Engineer: The target is a DUF7574 domain-containing protein from Actinomycetes, possibly just one domain of it: MRANIYFSPEKSGLSIVGELDFSDGNYCFNYTVVWQNNTTHRLYMADDAGCSCPSPFEDTAIGDLTEITTPQVLITHLNKRFAAASNPSCDLGDIGALIQKARDIGNFTIDRAA

The starting nanobody, numbered sequentially along its chain, is: EVQLQASGGGFVQPGGSLRLSCAASGYDFSKYMMGWFRQAPGKEREFVSAINKGDGSGTYYADSVKGRFTISRDNSKNTVYLQMNSLRAEDTATYYCAPGPALGGGGGGGGYAYWGQGTQVTVSS

Folding the sequences together gives this model.
């Protein structure tokens, strides 16, 4: 059985940096999660939504994650998600804090090479 | 300030039962997922079970405990529970509760960042 990257990220060499819920309900979830690779410190993101089953990110493999190659990748993604949500559980402050944390801890070597 | 107090652990023979409780304070309990994790000496902390926010209709279990453990929550008491049945020696661990990453997301410690001291469960013949 493949380890779930959300409940057991360390078994895939990952740590969760943060999570935002764009759902408006108690029963359901609509997450964006940011992970960091424990070795390279590069950042990755994925979205998942559901209500009961399957578990959050149950079918998400490491290869399904999107690398956050620059802070702008994350900023653009989160702003688009927030604009599309009608009554999200997260707010702009939560979004801003996650972006700032990603800037503080992320490995964005491609930014400097470009 | 987020605080989590896990209790209800103890010594039990294989096949026995225990019910763990985790009292939470310092945040809006009903708005966040709650999880149970465990760690045996010399091993990595591992996921046991989680329960979705709100009325707790979504529940999740590690394969090793599915069918034996039941998670529940009581939002009026800010408490999450873990009913552990058919206990085995390999269930021996310190059990921790934690709110989901959304509470720590954006600006907090990240991941499952808020842990209490946990409660010891020892299953021994």
């Amino acid at each position: 059985m493949r380890a779930n990257i959300y409940f057991s990220p360390e078994k895939s060499g990952l740590s969760i940096v943060g999570e935002l819920d764009f759902s408006d309900g108690n029963y359901c979830f609509n997450y964006t999660v940011v992970w960091q690779n424990n070795t390279t410190h590069r950042l990755y993101m994925a979205d998942d939504a559901g209500c009961s089953c399957p578990s959050p990110f149950e079918d998400t493999a490491i290869g399904d994650l999107t690398e956050i190659t620059t802070p702008q990748v994350l900023i653009t993604h989160l702003n688009k998600r927030f604009a599309a949500a009608s009554n999200p559980s997260c707010d702009l402050g939560d979004i801003g804090a996650l972006i700032q944390k990603a800037r503080d801890i992320g490995n964005f070597t491609i930014d400097r090479a470009a | 300030e987020v605080q989590l107090q896990a209790s209800g652990g103890g010594f039990v023979q294989p096949g026995g039962s225990l019910r763990l409780s985790c009292a939470a304070s310092g945040y809006d309990f009903s708005k966040y997922m709650m999880g149970w994790f465990r760690q045996a000496p010399g091993k990595e902390r591992e996921f046991v079970s989680a329960i979705n926010k709100g009325d707790g209709s979504g529940t999740y279990y590690a394969d090793s405990v599915k069918g034996r453990f039941t998670i529940s929550r009581d939002n009026s008491k800010n408490t999450v529970y873990l009913q552990m049945n058919s206990l085995r020696a390999e269930d021996t661990a310190t059990y921790y509760c934690a709110p989901g990453p959304a509470l720590g997301g954006g600006g907090g410690g990240g991941g499952y960042a808020y842990w209490g001291q946990g409660t010891q469960v020892t299953v021994s013949s």

Analyst: Every structure and effect here comes from computational prediction, not measurement.

Engineer: Would A102N, in the binder's CDR3, be a predicted gain or loss for binding?

Analyst: A loss. Ala102 rests against the target's Glu19, and asparagine keeps that contact without adding a hydrogen bond. The larger, polar side chain may cost more to accommodate and offer nothing in return.

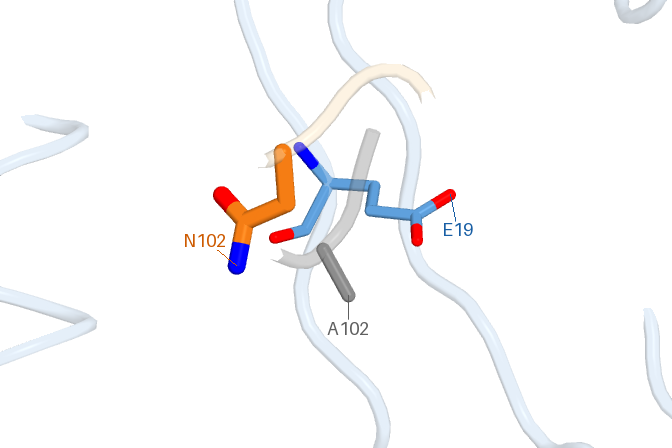
A102N beside the target's Glu19, with the old side chain gray, the new one orange and target residues blue. Throughout, dashed lines are the polar contacts of just the one model drawn; only those that persist from model to model count as bonds in the text.

Engineer: Is the A50V variant, in CDR2, expected to bind worse?

Analyst: Yes, far worse. Ala50 lies against the target's Phe7, as do the binder's Met33, Phe47 and Tyr60. With valine, no reliable pose emerges. My inference is that the space around that ring is too tight for a branched side chain.

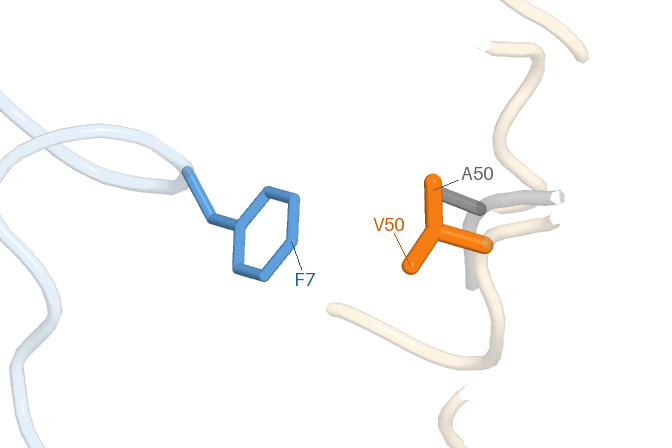
A50V and the target's Phe7.

Engineer: Suppose A102K were present. Would the modelled binder become a poorer one?

Analyst: Yes, a poorer one. Lysine might seem a natural partner for the target's Glu19, but where alanine sits snugly, it only grazes Glu19 and Asp94, with no salt bridge. The pose shifts, and the binder's Tyr60 picks up the target's Pro54. Size probably matters more than charge here.

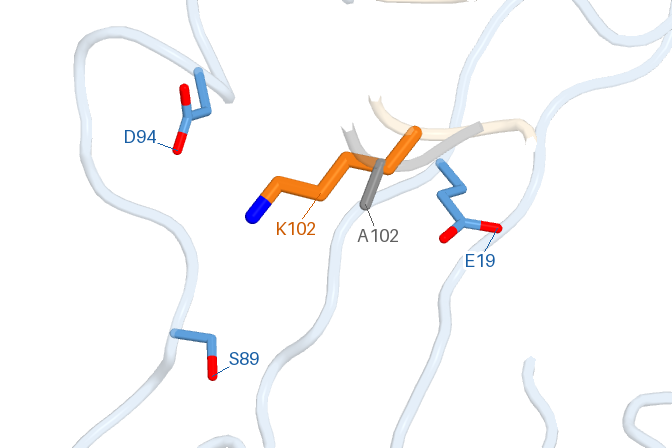
A102K with the target's Glu19, Ser89 and Asp94.

Engineer: Does P101K, in CDR3, make this a better predicted binder?

Analyst: No, a much worse one. The binder's Pro101 nestles against the target's Tyr6, Ile16 and Glu19, whereas the lysine candidate has no dependable pose. Proline likely supplies both a compact nonpolar surface and a restrained backbone, and lysine gives up both.

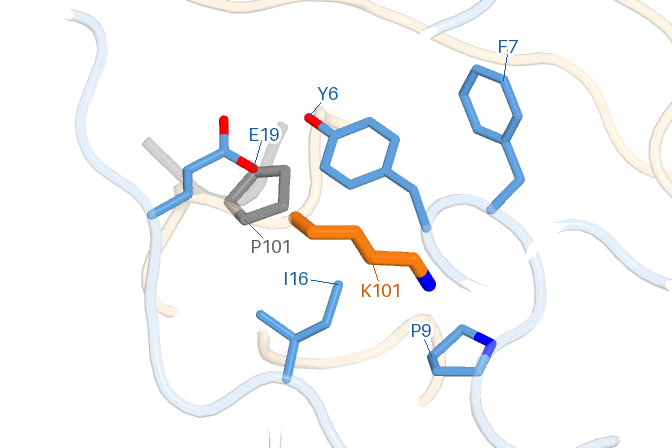
P101K among the target's Tyr6, Phe7, Pro9, Ile16 and Glu19.

Engineer: Sort G106P, in CDR3's glycine run, by its prediction: stronger binder, weaker binder or no change.

Analyst: Weaker binder. Gly106 brushes the target's Asp94, Ala97, Leu98 and Lys101, while proline makes no lasting contact. The binder's Gly109 gains a backbone-to-backbone hydrogen bond with the target's Ile16, but that does not compensate. Proline may restrict a stretch that needs to bend.

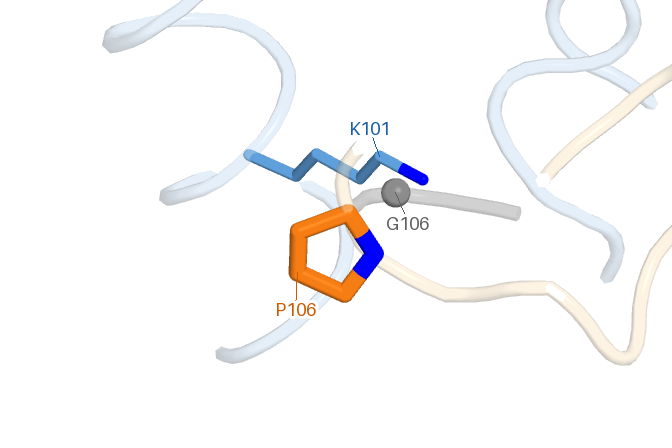
G106P near the target's Lys101, with the old binder laid onto the new pose.

Engineer: True or false: N52L, in CDR2, would boost predicted affinity.

Analyst: True, it goes up. Asn52 only skims the target's Asn26 through Phe29, along with Tyr31. Leucine, similar in size but nonpolar, settles against Cys28 and Phe29, which plausibly suits these hydrophobic residues better than an amide does. This candidate becomes the working design.

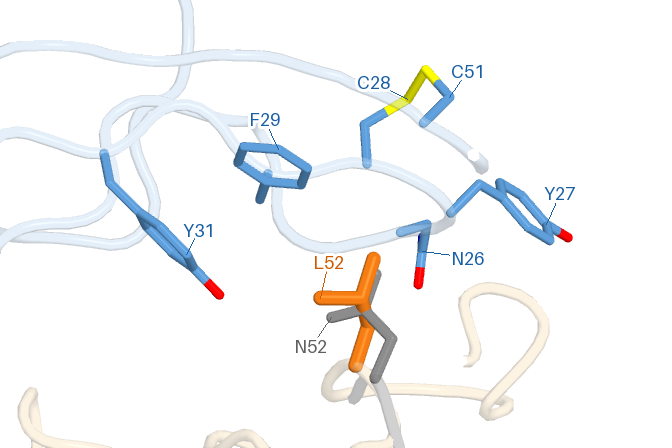
N52L with the target's Asn26, Tyr27, Cys28, Phe29, Tyr31 and Cys51.

Engineer: On that working design, would P101M be a computed gain or loss?

Analyst: A large loss. Methionine retains proline's contacts with the target's Ile16 and Glu19 but loses Tyr6. Both it and the binder's Ala102 form backbone hydrogen bonds to Glu19. Elsewhere, the binder's Met33 reaches the target's Tyr31, and its Lys53 bonds to Ser23. These additions apparently cannot replace proline's shape and rigidity.

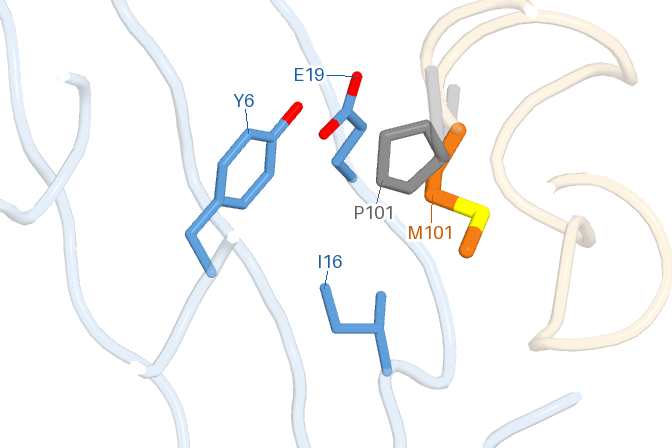
P101M with the target's Tyr6, Ile16 and Glu19.

Engineer: Is the A102L variant predicted to bind worse?

Analyst: Yes, much worse. Leucine keeps alanine's contact with the target's Glu19, adds a backbone hydrogen bond to it and reaches Asp21, but the pose moves. Polar, charged and nonpolar replacements all fall behind alanine, suggesting that this position needs to stay small.

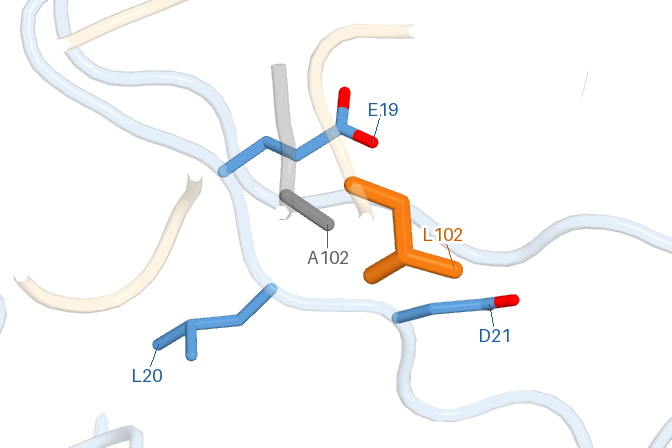
A102L beside the target's Glu19, Leu20 and Asp21.

Engineer: Suppose S57F were present in CDR2. Would you expect a poorer binder?

Analyst: No, a better one. Ser57 touches the target's Tyr27. Phenylalanine keeps that contact and extends to the target's Ser52. An aromatic ring offers a broader surface to the tyrosine, which probably explains the gain. The working design now carries N52L and S57F.

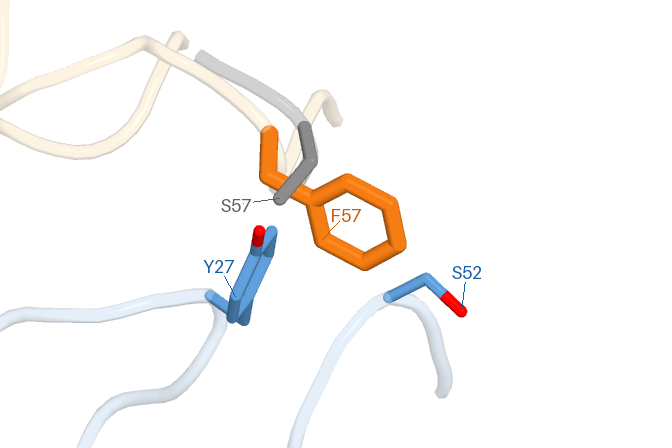
S57F with the target's Tyr27 and Ser52.

Engineer: Does G54K, also in CDR2, improve predicted binding?

Analyst: No, it weakens it. Gly54 has no consistent contact with the target, while lysine leans on the target's Asn26. That added contact does not explain the loss. Perhaps the loop needs a backbone conformation that glycine adopts more easily.

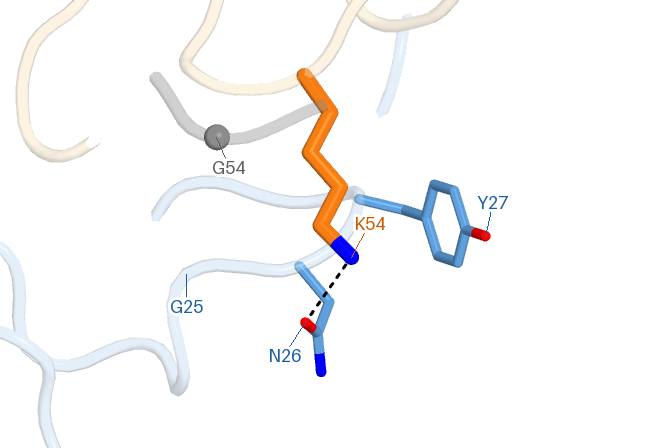
G54K near the target's Gly25, Asn26 and Tyr27.

Engineer: Where does the prediction put F57G: stronger, weaker or unchanged?

Analyst: Weaker. Phe57 lies against the target's Tyr27 and Ser52, but glycine makes only glancing contact with Asn26 and Tyr27. With both serine and glycine behind phenylalanine, the ring's surface looks like the useful feature. Phe57 stays.

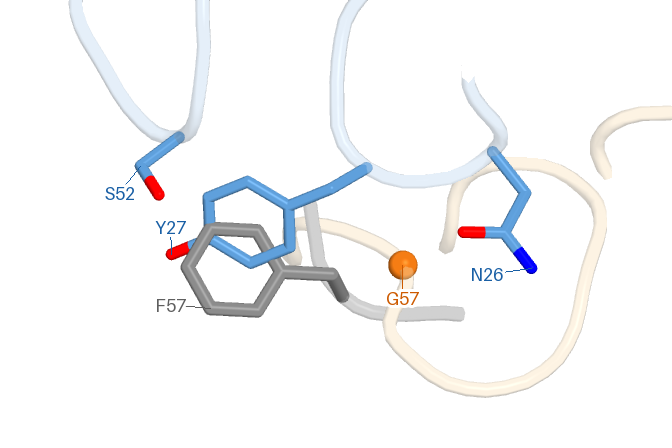
F57G with the target's Asn26, Tyr27 and Ser52.

Engineer: True or false: the reversion L52N would raise computed affinity.

Analyst: False; it goes down. Asparagine hydrogen-bonds to the target's Tyr31 but gives up leucine's fit against Cys28 and Phe29. The binder's Tyr112 also loses its hydrogen bond to the backbone of the target's Tyr6. Nonpolar contact seems the better bargain, with or without Phe57.

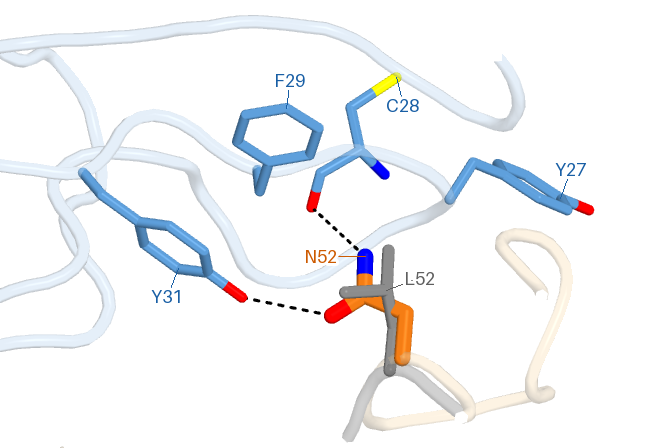
L52N with the target's Tyr27, Cys28, Phe29 and Tyr31.

Engineer: Would P101G come out as a modelled gain or loss?

Analyst: A large loss. Proline's close fit against the target's Tyr6, Ile16 and Glu19 disappears. Glycine makes a backbone hydrogen bond to Glu19, and the binder's Met33 gains contact with the target's Tyr31. Since removing the side chain hurts too, excess bulk alone is unlikely to explain this position's sensitivity.

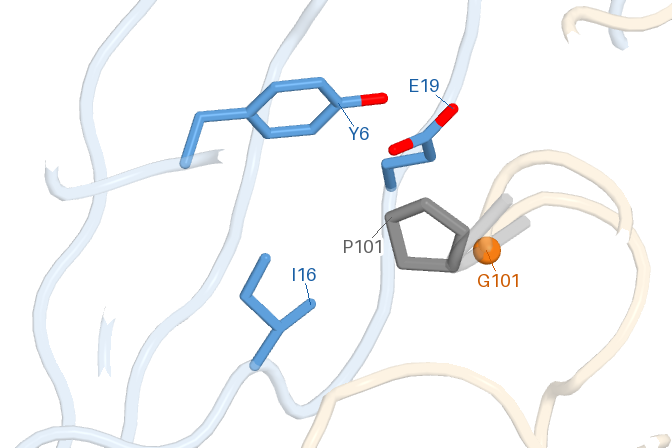
P101G with the target's Tyr6, Ile16 and Glu19.

Engineer: Is the G105Q variant, in CDR3, expected to bind worse?

Analyst: No, better. Gly105 uses its backbone to hydrogen-bond with the target's Lys101. Glutamine instead bonds to the backbone of the target's Glu19, while the binder's Gly109 takes up a backbone bond to Lys101. The long amide side chain may give this flexible loop another anchor, on a target strand. The mutation joins N52L and S57F in the working design.

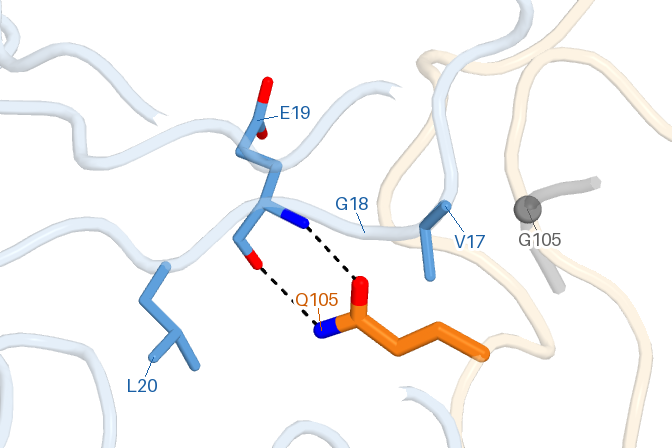
G105Q with the target's Val17, Gly18, Glu19 and Leu20, the old binder laid onto the new pose.

Engineer: Suppose L52R were present. Would the predicted binder be poorer?

Analyst: Yes, far poorer. Arginine keeps leucine's contact with the target's Phe29 and hydrogen-bonds to the backbone of Tyr27 and Cys51, but loses the fit against Cys28. The binder's Tyr60 also loses its own bond to the Cys51 backbone. A long, charged side chain probably suits this nonpolar patch badly and may compete with Tyr60.

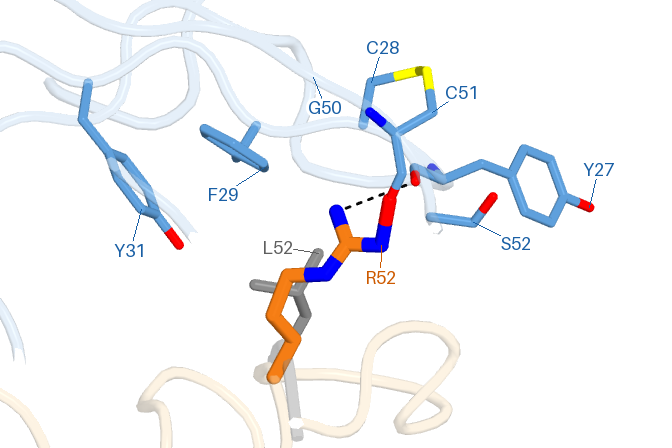
L52R among the target's Tyr27, Cys28, Phe29, Tyr31, Gly50, Cys51 and Ser52.

Engineer: Does P101R make this a better binder in the prediction?

Analyst: No, a far worse one. Arginine still touches the target's Ile16 and Glu19, but trades proline's close contact with Tyr6 for a hydrogen bond to its backbone. The binder's Tyr112 loses its bond to that backbone, and Gly109 loses its bond to the target's Lys101. Proline may therefore help position the rest of CDR3.

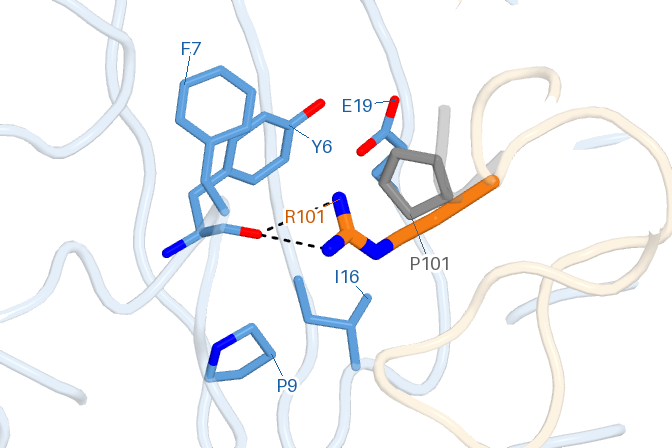
P101R among the target's Tyr6, Phe7, Pro9, Ile16 and Glu19.

Engineer: Which design comes out best overall?

Analyst: The working design with N52L, S57F and G105Q. It is predicted to bind far better than the start, with a confidently modelled interface. Its sequence is: EVQLQASGGGFVQPGGSLRLSCAASGYDFSKYMMGWFRQAPGKEREFVSAILKGDGFGTYYADSVKGRFTISRDNSKNTVYLQMNSLRAEDTATYYCAPGPALGQGGGGGGYAYWGQGTQVTVSS

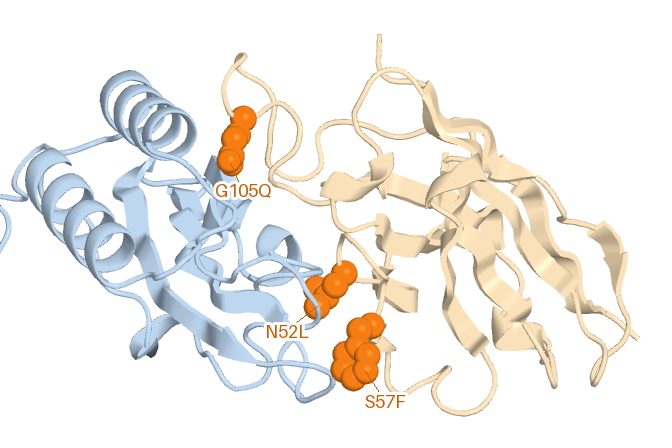
The whole final complex, target pale blue and binder pale orange, with side chains that differ from the start as orange spheres.

Engineer: What does this target want from a binder?

Analyst: The predictions favor a close nonpolar fit around its aromatic residues. The binder's Met33, Phe47, Ala50 and Tyr60 surround the target's Phe7, and Tyr60 also reaches Phe29 and the loop from Cys51 to Pro56. Of these binder positions, only 50 is varied, and it prefers alanine to valine. CDR2 does best with leucine at 52 against the target's Cys28 and Phe29, an aromatic ring at 57 against Tyr27, and glycine at 54. Its Lys53, never varied, forms a salt bridge with the target's Asp21 and a hydrogen bond with Ser89.

In CDR3, they favor proline at 101 against the target's Tyr6, Ile16 and Glu19, a small alanine at 102, and glutamine at 105 to reach the Glu19 backbone. The binder's Gly109 and Tyr112 add hydrogen bonds to the target's Lys101 and Tyr6 backbone, respectively.

They argue against replacing Pro101, enlarging 50 or 102, putting a polar or charged residue at 52, or stiffening 106 with proline. Extra hydrogen bonds and opposite charges do not by themselves improve predicted binding, especially when they come at the expense of a close fit.